# Shaping a minibinder for a plasmid stabilization protein

The target is a bacterial plasmid stabilization system protein. The site of interest spans one face of a helix, the loop that follows it, and neighboring strands and loops.

Target sequence: MARVEFLPSVNEDLRRIIGHLEQHEAAHIQERLGEIVSASDVLTNNPLIGRLTHNDLRELVIGQGARGYIALYQYVTALDTVFVLAIRAQRETGYARDA

The starting binder, a helical protein of 87 residues: MTPEEKYEELKEMLEYNREMIENAKTVKELYYFLVGMNQFDYWYNEFKEDVEEAGISLDELDKISKELMKKFEKAKKEIEKEEAKKQ

Nothing here comes from experiment: both the structures and the effects on binding are computed. Each step makes one or two swaps in the binder's parent sequence, meaning the best design so far.

## The target's helix and strands

Step 1 modifies the binder through K to R at position 28 and Q to S at position 39, and predicted affinity falls sharply. K28 had a salt bridge to target D41, while Q39 lay against target L60 and V61 and hydrogen bonded to the V61 backbone. The binder now docks differently, with R28 pairing with target E5 and S39 touching target L85. Neither swap can be blamed alone.

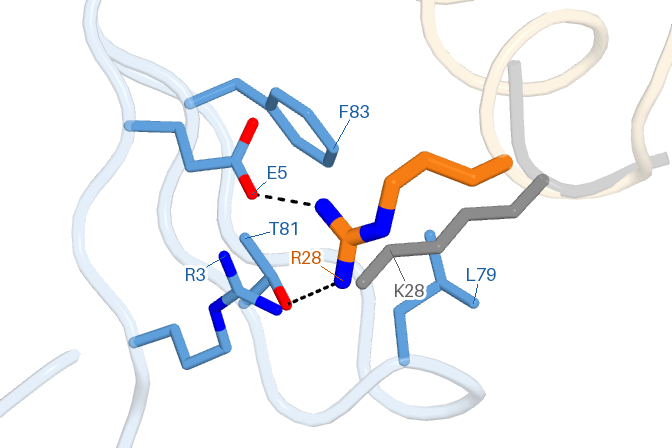
K to R at position 28, old binder laid onto the new pose, with the old side chain gray, the new one orange, and target residues including R3, E5 and T81 blue. The close-ups each come from a single predicted structure, whose polar contacts are dashed; the description keeps to bonds found in a majority of the models.

In step 2, E to K at position 9 loses to the parent sequence on predicted affinity. The glutamate's salt bridge to target R51 disappears, and lysine only grazes target L52. A positive charge is probably unwelcome beside that arginine.

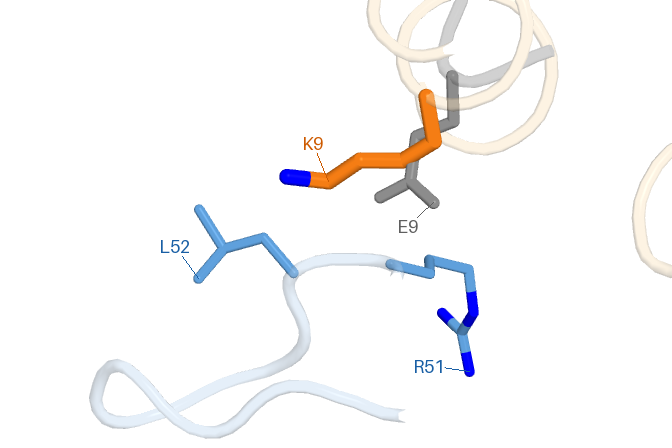
E to K at position 9, beside target R51 and L52.

For step 3, Q to R at position 39, the model expects binding to fall steeply. No reliable docking emerges. Arginine is longer than glutamine and charged, so it may not fit where Q39 reaches the backbone of target V61.

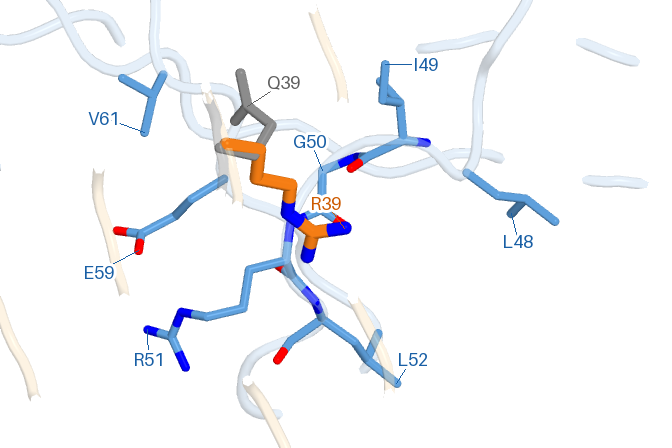
Q to R at position 39, laid onto the parent's pose near target R51, E59 and V61.

## The target's loop and the surface around V61

Step 4, Y to R at position 16 with G to N at position 36, renders the binder far less sticky in the prediction. Y16 had covered target L48 and I49, with G36 just brushing I49, and the variant has no dependable placement. Polar side chains may suit this greasy patch poorly.

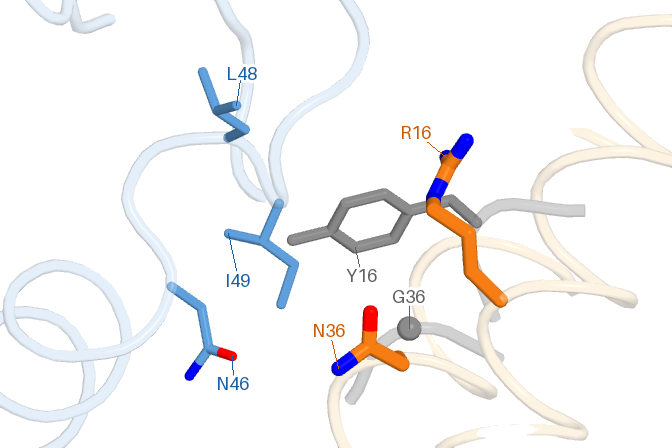
Y to R at position 16 and G to N at position 36, with target N46, L48 and I49.

Step 5 combines Y to Q at position 42 with W to E at position 43, which is predicted to make binding much worse. Y42 had rested on target V61, I70 and Q90, and W43 on target R51 and E59. With both rings gone, the model cannot settle on a complex, plausibly because so much packing surface is missing.

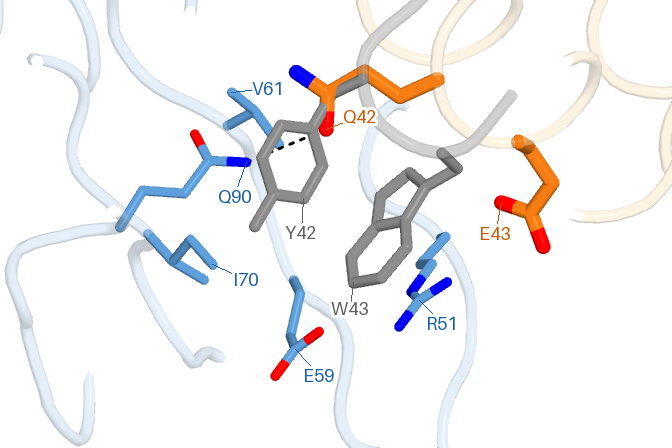
Y to Q at position 42 and W to E at position 43, with target R51, E59, V61, I70 and Q90.

For step 6, Y to H at position 16 and Y to Q at position 42, computed binding strength shrinks greatly. H16 still covers target L48 and I49, whereas Q42 keeps target V61 but loses I70 and Q90. That casts suspicion on position 42, though the swaps are not separated.

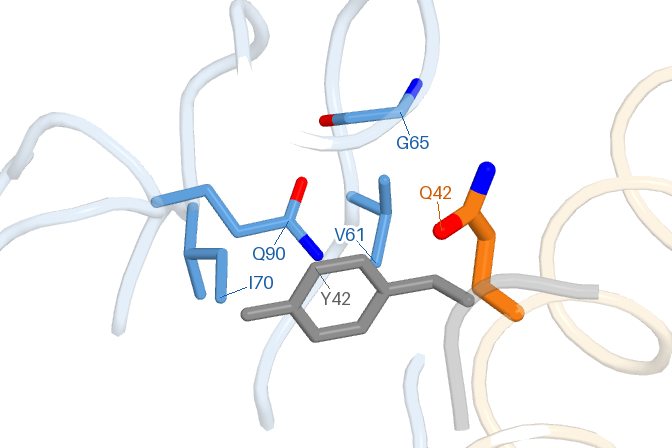
Y to Q at position 42, with target V61, I70 and Q90.

Step 7 changes the binder through M to I at position 20 and Y to F at position 42, and predicted affinity rises. M20 had leaned on target I49, while I20 only skims N46 and I49. F42 keeps a ring against target V61 and Q90, suggesting that the hydroxyl is dispensable. Elsewhere, binder Y16 gains contact with target N46, and binder E9 trades its salt bridge for a hydrogen bond to the backbone of target L52. The credit cannot be divided, and both swaps enter the parent sequence.

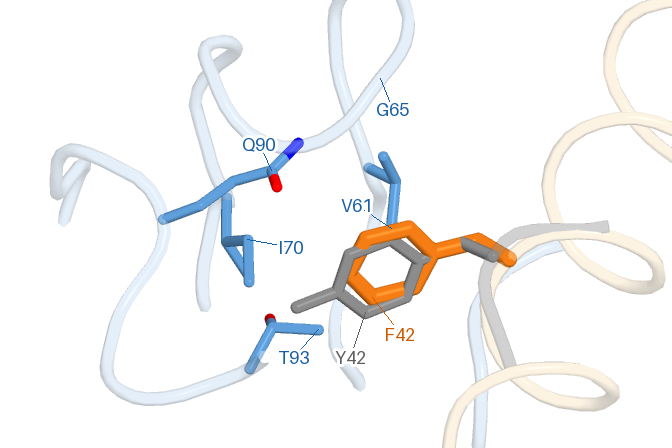
Y to F at position 42, with target V61, I70 and Q90.

Against this new parent, step 8's Y to N at position 16 loses heavily on predicted affinity. Tyrosine had spread across target N46, L48 and I49, but asparagine makes no lasting contact. It seems too short and polar to cover the loop.

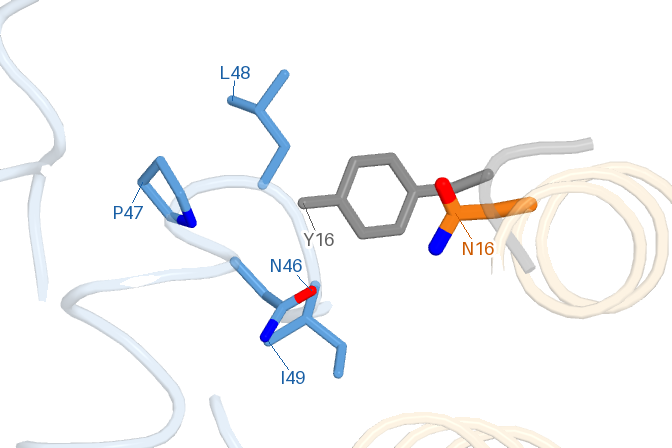
Y to N at position 16, with target N46, P47, L48 and I49.

## Around target R51, and away from the site

For step 9, M to D at position 13, the model expects a large drop in binding. Methionine had lightly touched target R51. Aspartate instead forms a salt bridge with target R97 in a different docking, so placing an acid near an arginine does not guarantee that they pair.

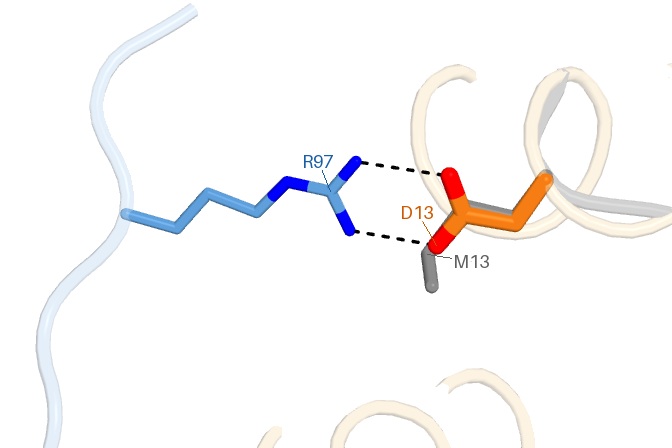
M to D at position 13, old binder laid onto the new pose, with target R97.

Step 10, F to Y at position 72, leaves the modelled binder stickier toward the target. This position is on the binder's third helix, and neither ring makes sustained contact with the target, so the contacts do not explain the gain. Y72 joins the parent sequence.

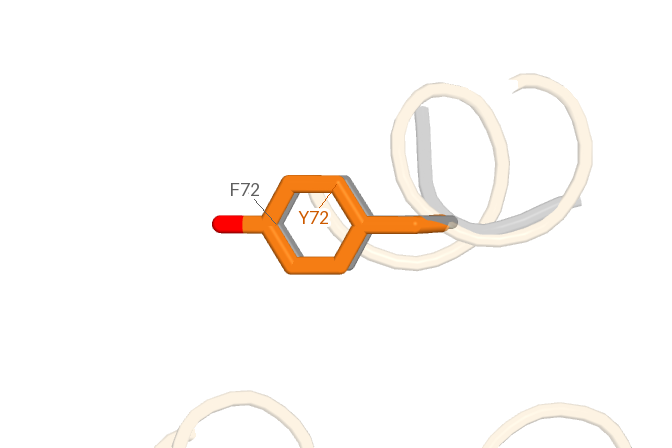
F to Y at position 72, with no target residue close enough to draw.

## Along the binder's first and second helices

Step 11 pairs Q to V at position 39 with W to Q at position 43, and the design is predicted to bind much worse. No trustworthy complex appears. Valine's side chain cannot hydrogen bond to the backbone of target V61, and glutamine lacks tryptophan's broad face for target R51, E59 and V61. Either loss could matter.

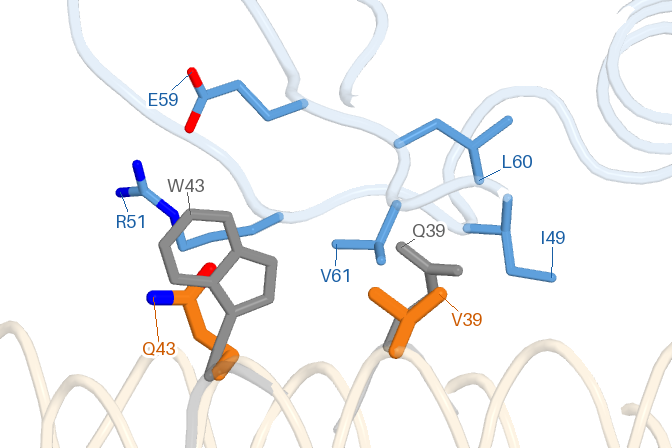
Q to V at position 39 and W to Q at position 43, laid onto the parent's pose near target R51, E59, L60 and V61.

For step 12, L to A at position 30 and Y to A at position 32, predicted binding strength persists at about the same level. Position 30 has no stable target contact either way. Y32 had hydrogen bonded to target D41 and N45 and lain against V42, N45 and N46, while alanine keeps only V42. New contacts, including binder Y31 against target S38, may compensate. The parent sequence stays unchanged.

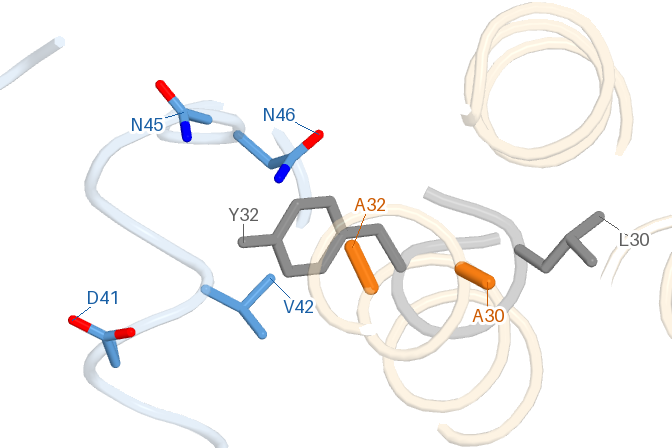
Y to A at position 32 and L to A at position 30, with target D41, V42, N45 and N46.

Step 13 alters the binder through Y to N at position 16 and I to M at position 20, and its computed affinity falls a long way. N16 keeps a hydrogen bond to the backbone of target L48 but loses the ring's packing, while M20 again meets target I49. Apparently neither contact replaces the ring.

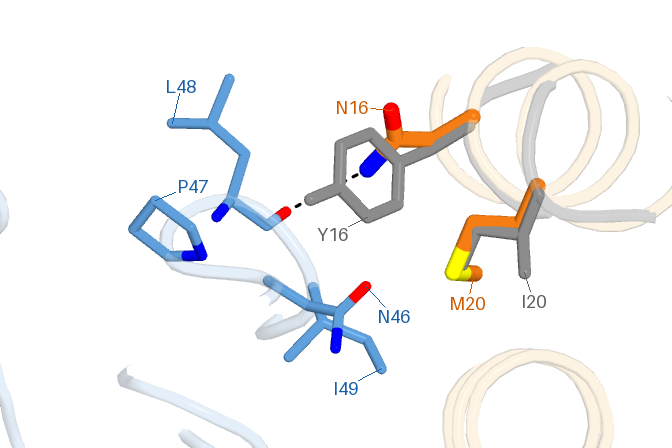
Y to N at position 16 and I to M at position 20, with target N46, L48 and I49.

In step 14, E to A at position 9 with Y to H at position 16 roughly ties the parent sequence on predicted affinity. A9 touches target R51 but loses L52, H16 holds target L48 and I49, and binder E12 gains a salt bridge to target R58. A smaller ring seems adequate here, which strengthens the case against Q42 in step 6. Neither swap is kept.

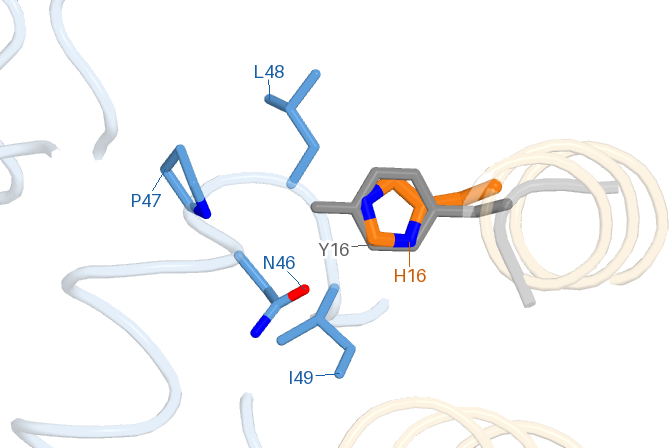
Y to H at position 16, with target N46, L48 and I49.

For step 15, G to M at position 36 and W to D at position 43, the model expects binding to plunge. It finds no convincing arrangement. Methionine may crowd target I49, which glycine just reaches, while aspartate removes the ring and could repel target E59.

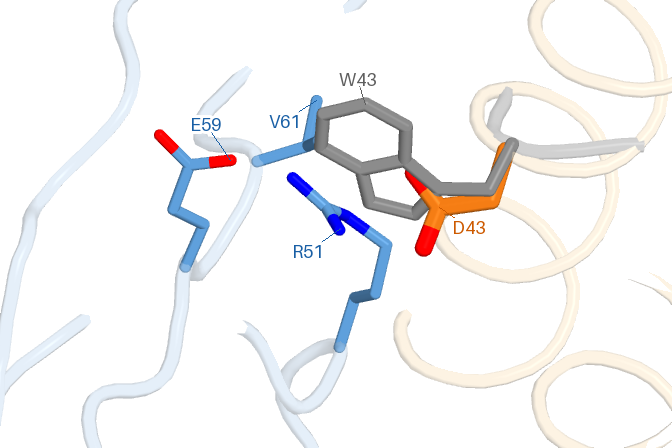
W to D at position 43, laid onto the parent's pose near target R51, E59 and V61.

Step 16, Y to R at position 32 with W to K at position 43, makes the modelled binder far less sticky. Its placement is again uncertain. The rings that met the target's helix and strands both become flexible positive side chains, and lysine may be repelled by target R51.

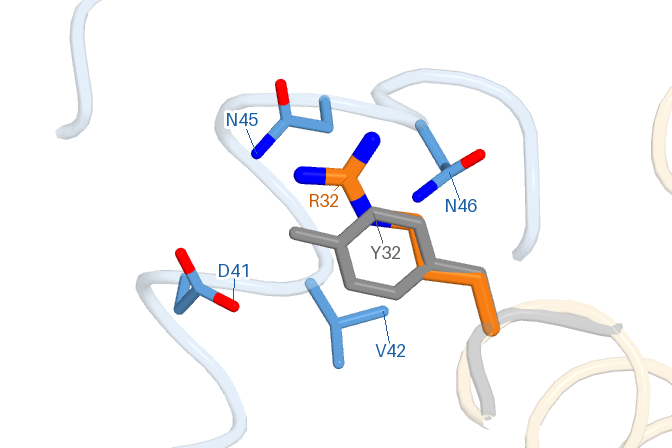
Y to R at position 32, laid onto the parent's pose near target D41, V42, N45 and N46.

In step 17, W to H at position 43 is predicted to make the design bind much worse. Histidine touches target R51 and hydrogen bonds to it, but no longer reaches E59 or V61. This lone swap suggests that tryptophan's breadth matters more than an added hydrogen bond.

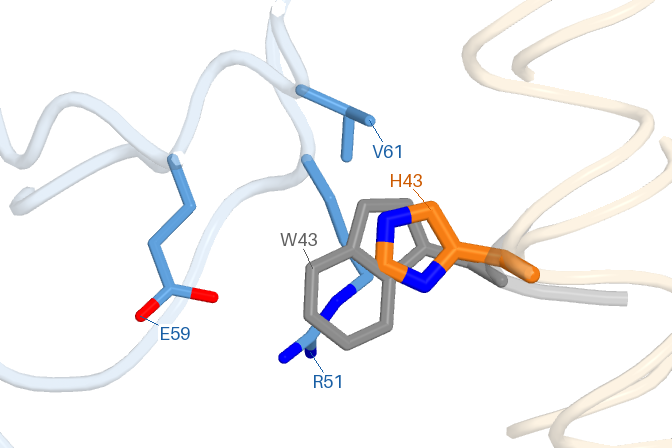
W to H at position 43, with target R51, E59 and V61.

For step 18, I to V at position 20, the expected strength of binding shrinks. Valine is one carbon smaller and loses the light contact with target N46 and I49, and binder Y16 also slips off N46. Isoleucine may help support the packing around this loop.

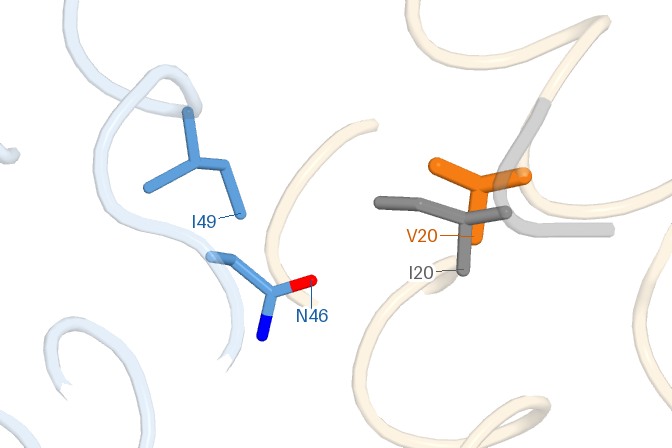
I to V at position 20, with target N46 and I49.

Step 19 modifies the binder through M to R at position 13 and K to L at position 28, and predicted affinity drops steeply. R13 still lies against target R51 and adds hydrogen bonds to the backbone of L48, I49 and G50, but it sits near the positive charge of target R58. L28 gives up the salt bridge to target D41. Either electrostatic cost could outweigh the new bonds.

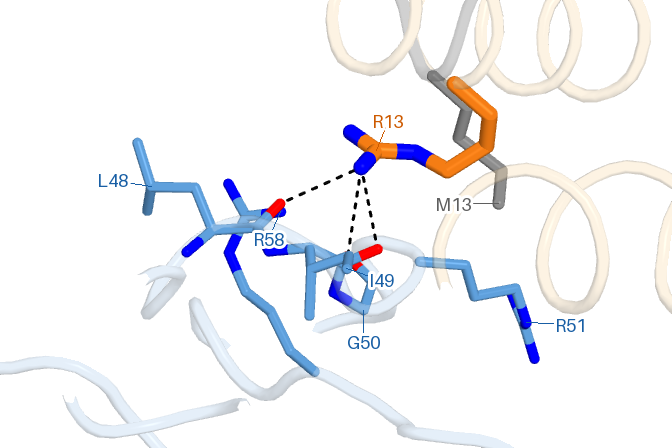
M to R at position 13, with target L48, I49, G50, R51 and R58.

## The whole interface

The best design carries M to I at position 20, Y to F at position 42 and F to Y at position 72. It is predicted to bind far better than the start, with a confidently modelled interface.

Final sequence: MTPEEKYEELKEMLEYNREIIENAKTVKELYYFLVGMNQFDFWYNEFKEDVEEAGISLDELDKISKELMKKYEKAKKEIEKEEAKKQ

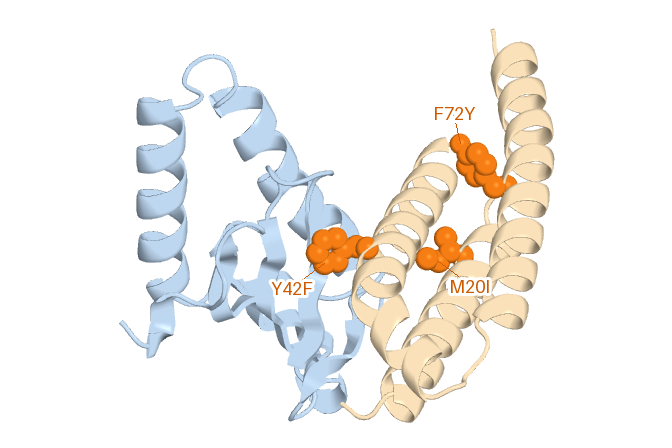
The final complex, with the target pale blue, the binder pale orange, and side chains that differ from the start as orange spheres.

The predictions favor a binder that lays rings over the target's loop and strands. The clearest cases are tryptophan at position 43, across target R51, E59 and V61, and tyrosine at 16, over target L48 and I49, where histidine also seems tolerable. They also favor phenylalanine at 42, glutamine at 39 for the backbone of target V61, and isoleucine over valine at 20. Tyrosine at 72 helps for reasons the contacts leave open.

Binder M13, K28 and G36 are sensible to keep, although the last two change only alongside other swaps. Positions 9 and 32 look more forgiving, each accepting alanine in a paired swap. The predictions argue against lysine at 9, asparagine at 16, charged residues at 13, arginine at 39, and trading the rings at 42 or 43 for smaller polar side chains.